The target is a bacterial valyl-tRNA synthetase from Betaproteobacteria, possibly just one domain of it.

Target sequence: MTRRAAIILGALLPSLALAHGHPGTIDPASPDAWQYRLCGEMATVAIQALHDRDRGRPMKAYPDNGGPAAAIANAIARRVFEEPQISSPKKAETFGRGYCMERLQKQD

Starting nanobody, numbered sequentially along the chain: EVQLQASGGGFVQPGGSLRLSCAASGSISSFDAMGWFRQAPGKEREFVSAIRTGGSGTSYYADSVKGRFTISRDNSKNTVYLQMNSLRAEDTATYYCAPILMFGGDPFVKYWGQGTQVTVSS

Co-folded model of the target and the binder:
């Protein structure tokens, strides 16, 4: 009995990121806004993997049947576990976001 | 790159039916699902239905269309269909098909194709 009706709603993140005035922050009307949103989630994946690795916990698996977004997340987690030079939350964030952006842009 | 072509819109009386088609050119294996969204004048675009591109093809529906709309796909034609039955005036909108990446239970729409107009007039 699950009320996680989670398939919808990604479209209603009203972003105020532009209200803080940073050049290069996400423009919500940009055709690339979806990339920045998704790759923000992938930065979180990398940070979680760093915390799990450093605490001796197993790598979290992202169980979406090998779908493309889950594949990116699993690859990120694996790379963090394999690469000791990814050693701080900032390094993990930079890696996760960058890897995601590169994977999505090369597919286009 | 993937190009999407939505078609099948038109004018229909309340209670009528229409079948929309979304043909994709290019590889859809880079997406988790193909889906339909709609936008009525003065309203925000809203989710209608989606079908996963892999596996058994799990289907999803907005509550407002459950039981009336059926999504399906024909993998040999790279085409997704939306069968719309028991149409109501509130279904009047431009309908868009879109490729979807899904993560953490959220859809991420890569880009929007051209829409097809559905008008349900009383």
């Amino acid at each position: 009995m699950t009320r996680r009706a989670a398939i919808i709603l990604g479209a209603l993140l009203p972003s105020l990121a532009l209200a803080h005035g940073h050049p290069g922050t996400i423009d919500p009307a940009s055709p690339d806004a979806w990339q920045y949103r998704l790759c923000g989630e992938m930065a979180t994946v990398a940070i979680q993997a760093l915390h799990d690795r450093d605490r001796g916990r197993p790598m979290k698996a992202y169980p979406d049947n090998g779908g493309p977004a889950a594949a990116i997340a699993n690859a990120i987690a694996r790379r963090v576990f394999e690469e000791p030079q990814i050693s701080s939350p900032k390094k993990a964030e930079t890696f996760g976001r960058g890897y995601c952006m590169e994977r999505l842009q090369k597919q286009d | 790159e993937v190009q999407l072509q939505a078609s099948g819109g038109g004018f229909v009386q309340p209670g009528g039916s229409l079948r929309l088609s979304c043909a994709a050119s290019g590889s859809i294996s880079s997406f988790d699902a193909m889906g339909w969204f709609r936008q009525a004048p003065g309203k925000e675009r809203e989710f209608v239905s989606a079908i996963r591109t892999g596996g058994s093809g799990t289907s999803y529906y907005a509550d407002s269309v459950k039981g009336r709309f059926t999504i399906s796909r024909d993998n040999s034609k790279n085409t997704v269909y939306l069968q719309m039955n028991s149409l109501r005036a509130e279904d009047t909108a431009t309908y868009y098909c879109a490729p979807i990446l899904m993560f953490g239970g959220d859809p991420f729409v890569k880009y929007w194709g051209q829409g097809t107009q559905v008008t349900v007039s009383s």

Every structure and every change in binding described here was computed, not measured.

## Variant 1: F108Q

In the binder's CDR3, F108 packed against R37 and L38 of a target helix. The predicted consequence of F108Q was greatly weakened binding. The variant had no reliable pose, probably because a polar amide covers leucine and the aliphatic stem of arginine less well than a phenyl ring does.

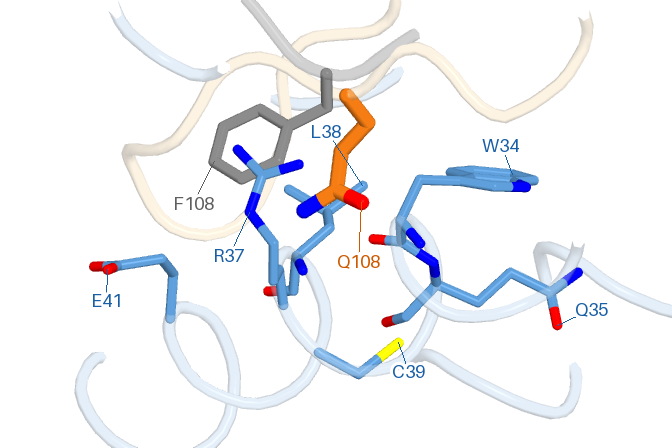
F108Q overlaid on the earlier pose, with the old side chain gray, the new one orange and target residues, including R37 and L38, blue. Each close-up shows one of several predicted models, with close polar atoms joined by dashes; the text goes by what most predictions agree on, which may be fewer bonds.

## Variant 2: K110N

K110, also in CDR3, lay against target W34, hydrogen-bonded to it through the backbone, and formed a salt bridge with target D108. K110N left the predicted hold looser than the incumbent's, the best design so far. Its placement was uncertain, but short, neutral asparagine would presumably lose both the charge pair and some packing.

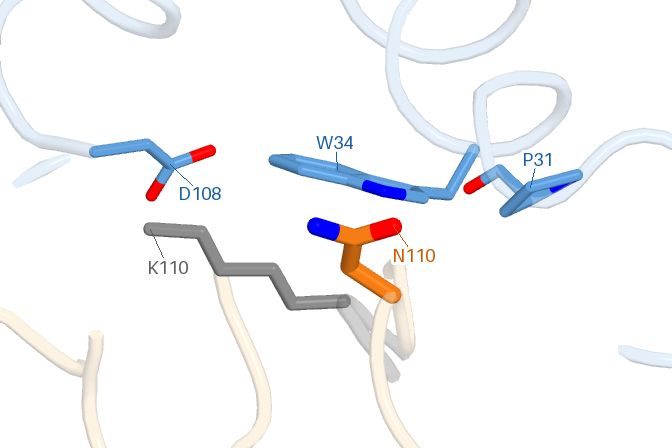
K110N overlaid on the earlier pose, near target P31, W34 and D108.

## Variant 3: P107W, F108L, K110G

These replacements removed P107, which rested on target I8, along with F108 over R37 and L38 and K110 beside W34 and D108. Computed binding decreased sharply, and no dependable pose emerged. Lost packing, lost charge and altered loop flexibility could each have contributed.

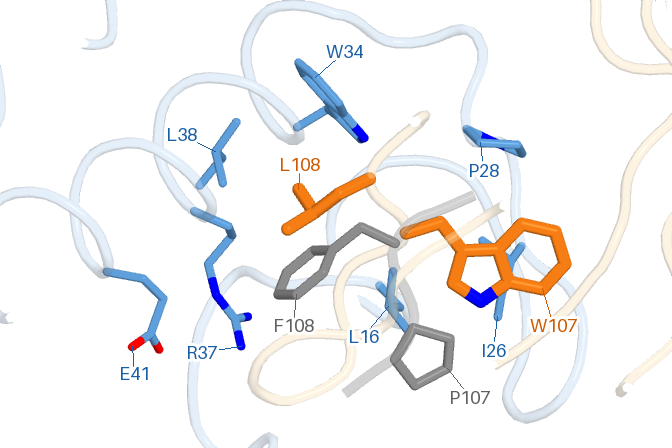
P107W and F108L, with target residues including I26, W34, R37 and L38.

## Variant 4: K110M

Methionine replaced the lysine that contacted target W34 and D108. What followed was a predicted impairment of binding, with the docking unresolved. Methionine keeps much of lysine's length and nonpolar surface, so this result, together with K110N, suggested that the positive charge mattered.

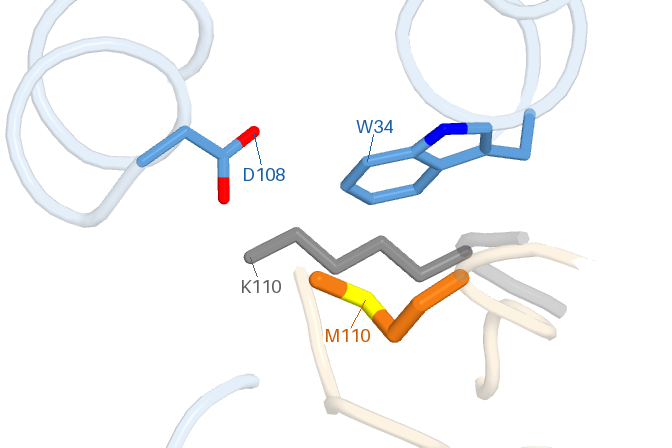
K110M overlaid on the earlier pose, beside target W34 and D108.

## Variant 5: D32V

D32 in CDR1 sat against target G67, in the loop just ahead of a helix. D32V was predicted to weaken binding severely and gave no trustworthy pose. That modest contact hardly explains the loss, although a carboxylate may suit the exposed backbone at a helix start better than valine does.

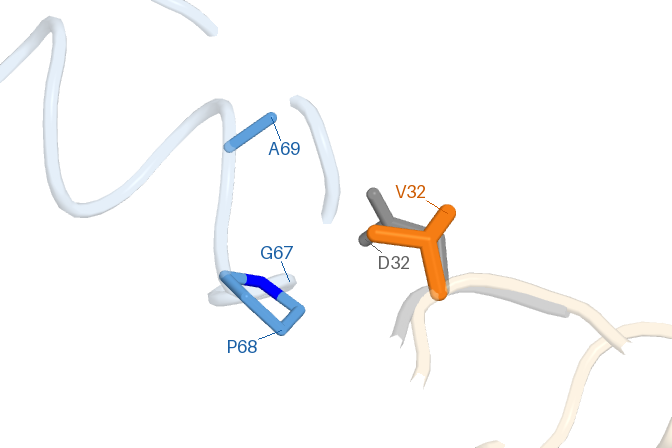
D32V overlaid on the earlier pose, near target G67, P68 and A69.

## Variant 6: D106E, F108D

In CDR3, D106 had no persistent target contact, whereas F108 covered R37 and L38. Replacing them with glutamate and aspartate left the modelled hold much looser. No convincing pose showed the new aspartate pairing with R37. Putting charge against L38 was a plausible cost, though D106E was not tested separately.

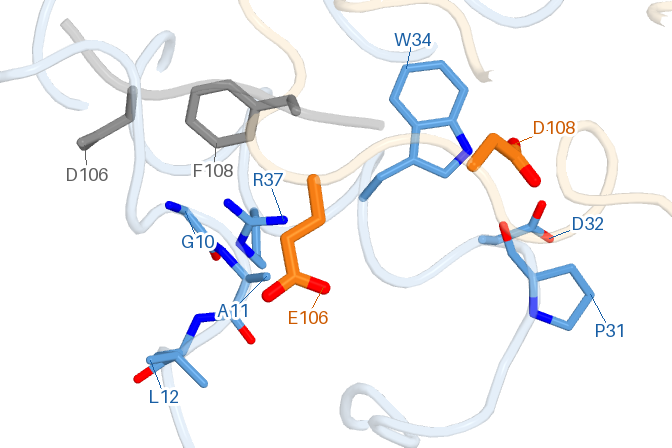
D106E and F108D, with target residues including P31, W34 and R37.

## Variant 7: L101D, F103L

Binder L101 touched target W34, L38 and P68, while its CDR3 neighbor F103 nestled among L38, E41, M42, V45, Y62, A69 and A73. With L101D and F103L, predicted binding fell steeply and the pose became unreliable. Burying a charge and shrinking an aromatic side chain could both be costly on this largely hydrophobic surface.

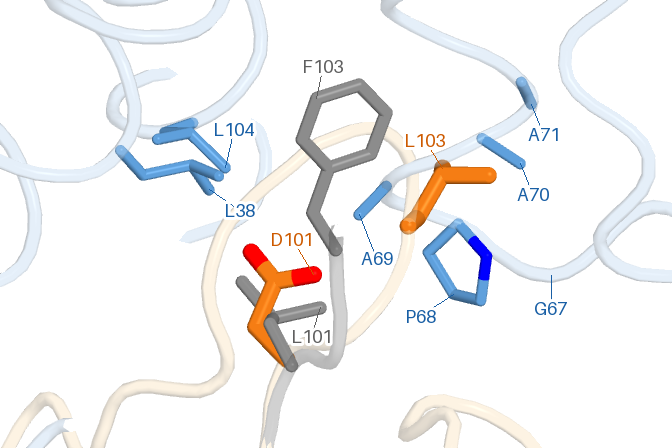
L101D and F103L overlaid on the earlier pose, near target L38, P68, A69 and L104.

## Variant 8: D106S, K110T

Serine replaced D106, which lacked a regular partner, and threonine replaced K110, the partner of target W34 and D108. The computed effect was impaired binding, without a settled pose. Losing the salt bridge would fit the earlier lysine replacements, but the serine's share remained unknown.

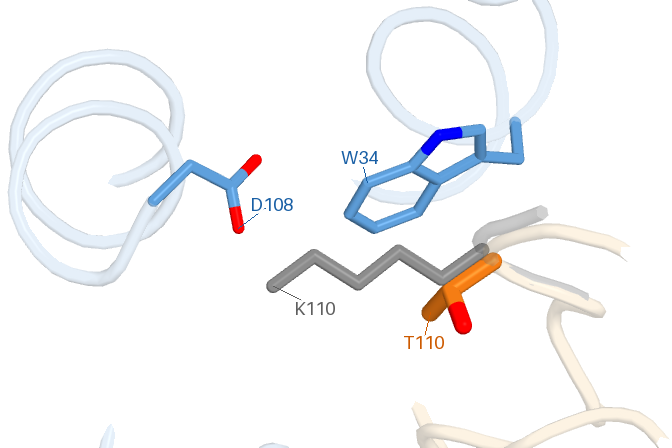
K110T overlaid on the earlier pose, beside target W34 and D108.

## Variant 9: D32Q, K110I

This variant changed D32, against target G67, and K110, against W34 and D108. The predicted consequence was far weaker binding, and the binder could not be placed with confidence. Both positions had been sensitive on their own, so either lost charge might have contributed.

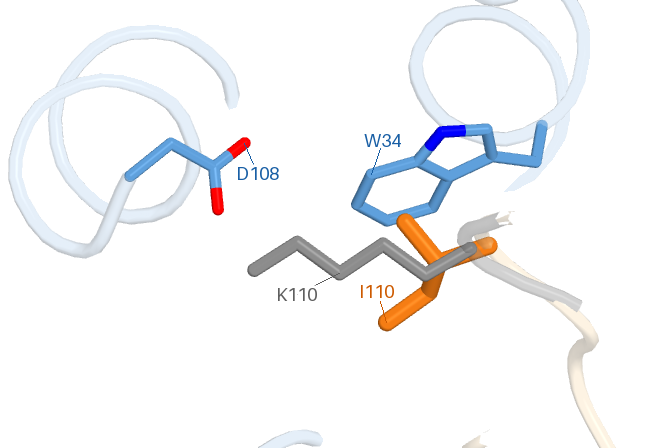
K110I overlaid on the earlier pose, near target W34 and D108.

## Variant 10: L101F

Phenylalanine replaced the CDR3 leucine that packed on target W34, L38 and P68. L101F tightened the predicted hold, and the variant became the incumbent. In a shifted pose, F101 kept those partners and also reached L104. The larger ring probably filled this hydrophobic site more completely.

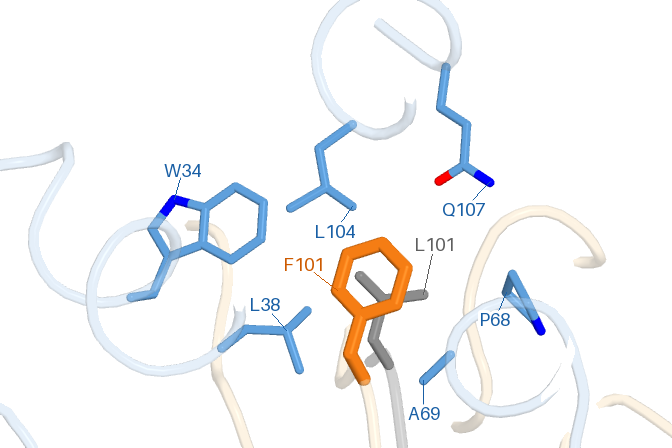
L101F among target W34, L38, P68 and L104.

## Variant 11: S30M, G105M

S30 in CDR1 only grazed target P68 and Q107, and G105 in CDR3 just brushed I8. With methionine at both positions, computed binding dropped markedly and no firm pose remained. Such light contacts leave the loss unexplained, though crowding or loss of glycine's backbone freedom was possible.

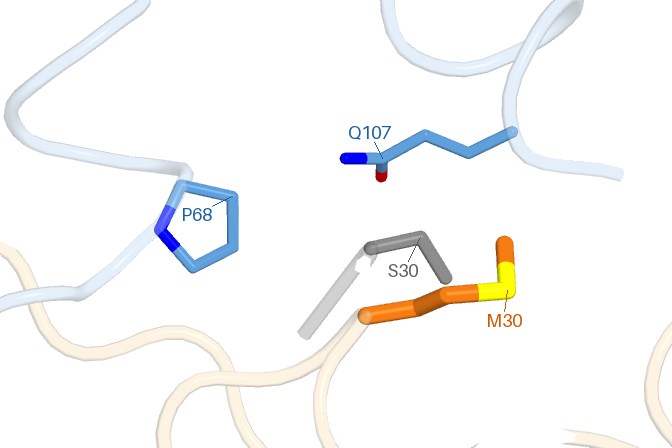
S30M near target P68 and Q107.

## Variant 12: F108W, K110L

Tryptophan replaced F108 over target R37 and L38, and leucine replaced K110 beside W34 and D108. A large predicted impairment followed, with the pose in doubt. Leucine cannot form the salt bridge, and the bulkier indole may have fitted poorly, but the effects could not be separated.

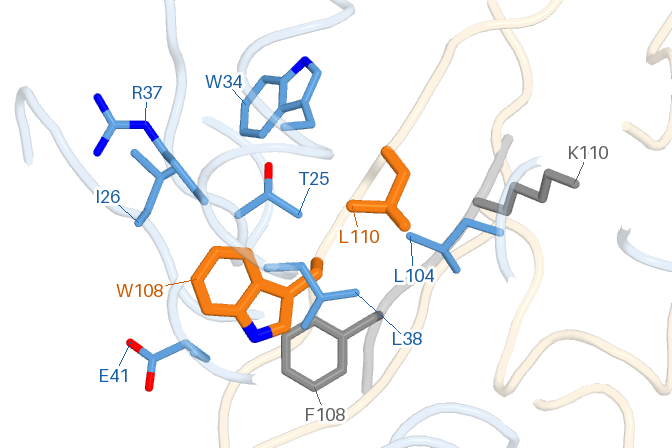
F108W and K110L, with target residues including W34, R37, L38 and L104.

## Variant 13: G105D, F108M

G105 lightly touched target I8, and F108 lay on R37 and L38. Together, G105D and F108M weakened predicted binding. The pose shifted: M108 still packed on R37 and L38, D105 found no lasting partner, and R52 in CDR2 came against target N65. Flexible methionine may have been an imperfect substitute for the ring, or aspartate may have strained the loop.

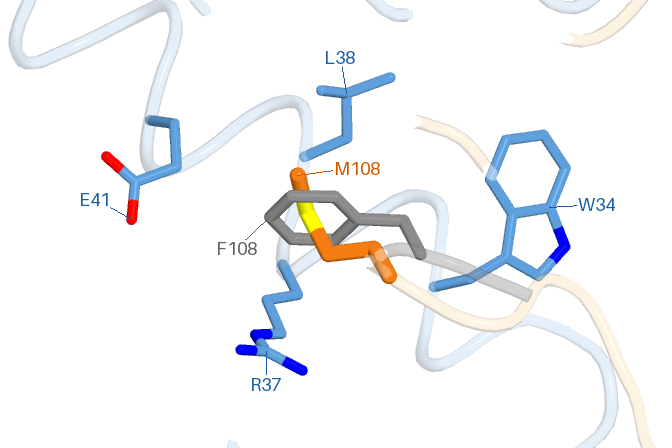
F108M beside target W34, R37, L38 and E41.

## Variant 14: F101L, G105K, F108W

F101, on target W34, L38, P68 and L104, reverted to leucine. Lysine replaced G105 near I8, and tryptophan replaced F108 on R37 and L38. The modelled hold became much looser, with no credible pose. The reversion undid an established gain, and the other replacements probably added to the cost.

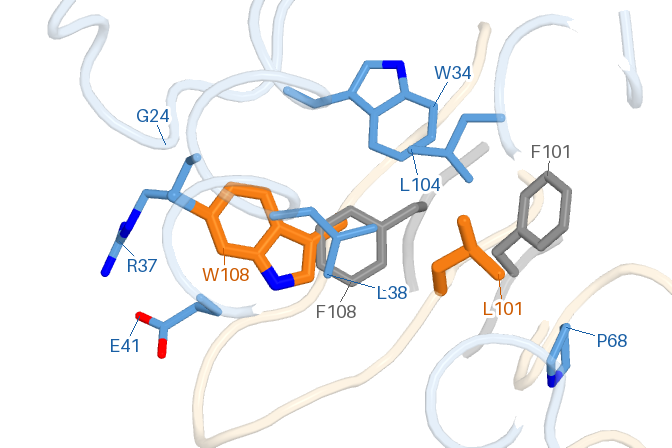
F101L and F108W, with target residues including W34, R37, L38, P68 and L104.

## Variant 15: S29N, P107I

S29 in CDR1 skimmed target P68. In the incumbent's pose, P107 packed on L9 and made a backbone hydrogen bond to R37. With S29N and P107I, predicted binding increased greatly, and both were carried forward.

The pose shifted, yet N29 still only skimmed P68, and I107 kept the hydrogen bond without steady packing on L9. These contacts do not explain the gain. Releasing proline's constraint may have let CDR3 settle better, but neither replacement was isolated.

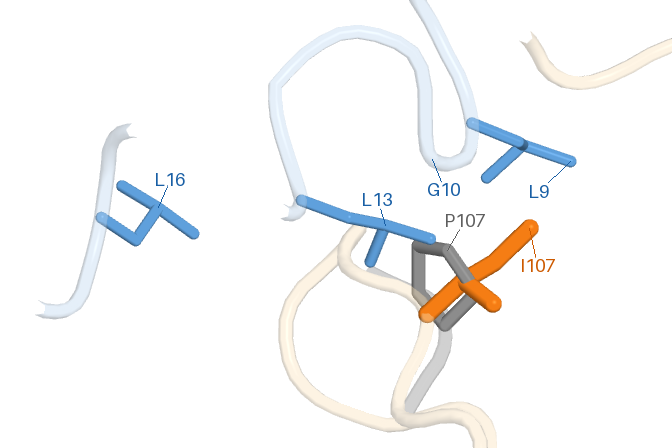
P107I near target L9, G10, L13 and L16.

## Variant 16: R52Y, I107D, Y111F

R52 in CDR2 made glancing contact with target N65 and G66, I107 bonded to R37 through its backbone, and Y111 in CDR3 had no consistent partner. R52Y, I107D and Y111F together severely impaired computed binding and left the docking uncertain. Aspartate may have been unwelcome in a largely nonpolar stretch of CDR3, although the other replacements could also be responsible.

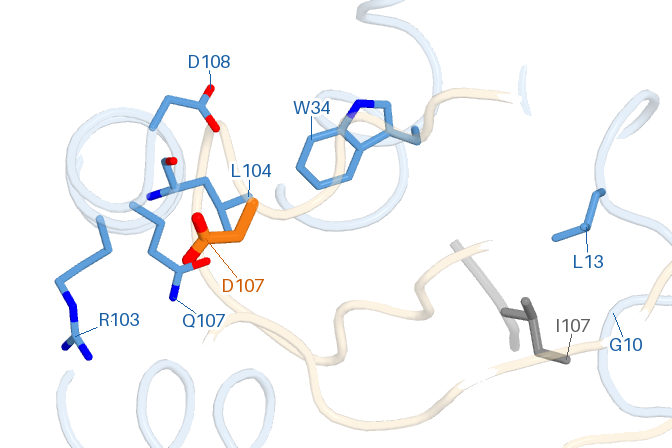
I107D overlaid on the earlier pose, with target residues including G10, L13 and W34.

## Variant 17: G55Y, F108L

G55 in CDR2 had no stable contact, while F108 now packed on target E41 as well as R37 and L38. The predicted consequence of G55Y and F108L was substantially weakened binding.

As the binder moved, Y55 grazed N65 and G66, and R52 packed on N65. L108 retained R37 and L38 but not E41, and I107 lost its hydrogen bond to R37. Small gains in CDR2 apparently did not offset poorer seating of CDR3, whichever replacement caused it.

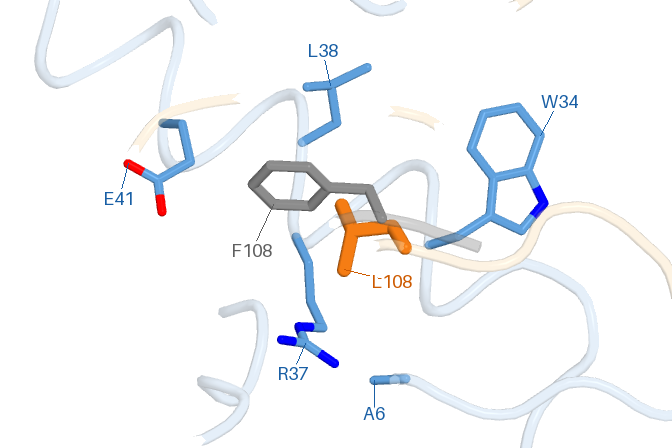
F108L beside target W34, R37, L38 and E41.

## Variant 18: I107Q

Glutamine replaced I107, whose backbone hydrogen-bonded to target R37. This left the predicted hold looser. The pose shifted, and Q107 of the binder made only marginal contact with R37. Since glutamine offers the same backbone groups, the branched, nonpolar isoleucine probably helped position the loop.

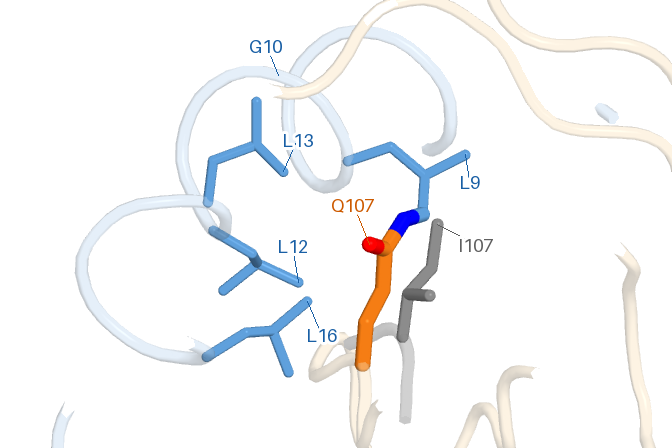
I107Q near target L9, L12, L13 and L16.

## Variant 19: F31I, M34I, D106V

In CDR1, F31 lightly touched target P68 and M34 had no steady contact. In CDR3, D106 now sat close to the like-charged target E41. With F31I, M34I and D106V, computed binding increased, and this variant became the incumbent.

The isoleucines made no new contacts, but V106 packed on target D27 in a shifted pose. Framework F37 and F47 came against target I26 and P23, while I107 lost its bond to R37 and binder E1 approached the like-charged target D108. Relief of repulsion from E41 was a plausible benefit, though the CDR1 replacements may have contributed indirectly.

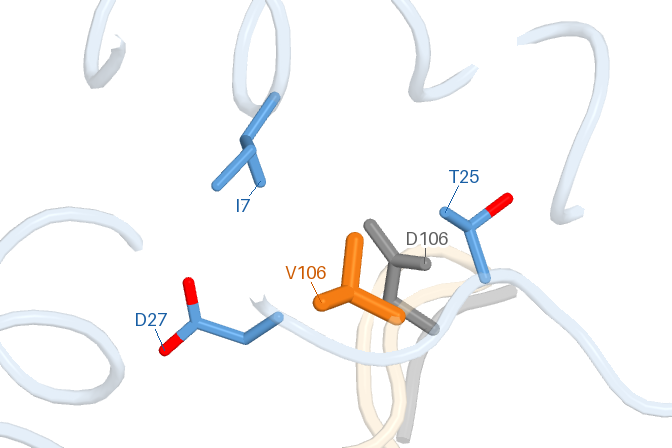
D106V, with the old binder overlaid on the new pose, near target I7, T25 and D27.

## The best design and what the target favors

Variant 19 was the best overall, carrying S29N, F31I, M34I, L101F, D106V and P107I. Its interface was modelled with confidence, and its predicted binding was far better than that of the starting nanobody.

Final sequence: EVQLQASGGGFVQPGGSLRLSCAASGSINSIDAIGWFRQAPGKEREFVSAIRTGGSGTSYYADSVKGRFTISRDNSKNTVYLQMNSLRAEDTATYYCAPIFMFGGVIFVKYWGQGTQVTVSS

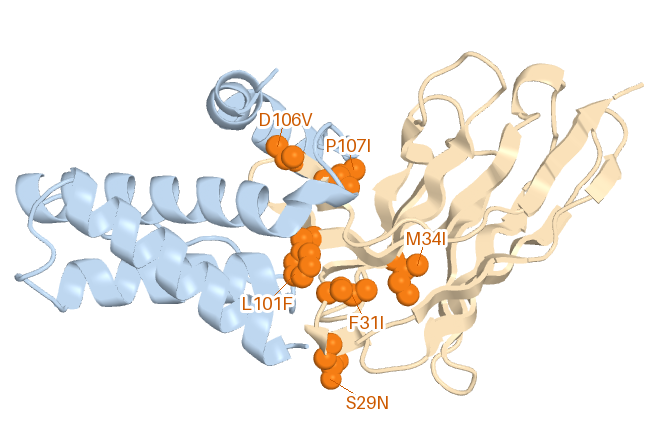
The final complex, with the target pale blue, the binder pale orange and side chains that differ from the start as orange spheres.

The predictions favored a CDR3 presenting phenylalanines to the target's helices. F101 covered W34, L38, P68 and L104, and outperformed leucine in a direct comparison. F103 sat among E41, M42, V45, Y62, A69 and A73, although it was never replaced alone. F108 lay on D27, R37 and L38. Every variant that replaced it fared worse, but only glutamine was tested in isolation.

Around this core, the predictions favored keeping two charged binder residues. K110 packed on W34 and paired with target D108. D32 ended up against G67 and P68 and hydrogen-bonded to the backbone of A69, which may explain its sensitivity.

The favored binder stretch from 105 to 107 was glycine followed by branched, nonpolar side chains. In the final model, G105 and I107 formed main-chain hydrogen bonds with the target loop at T25 and D27, and I107 packed along P23 to I26. The framework added F37 on I26, F47 on P23, Y60 on L18 and W112 on P31.

The predictions argued against polar replacements at binder positions 107 and 108, and against neutral ones at 32 and 110. More tentatively, since these came from combined replacements, they disfavored charge at 101, a smaller side chain at 103, anything larger than glycine at 105, and an acid at 106 near target E41.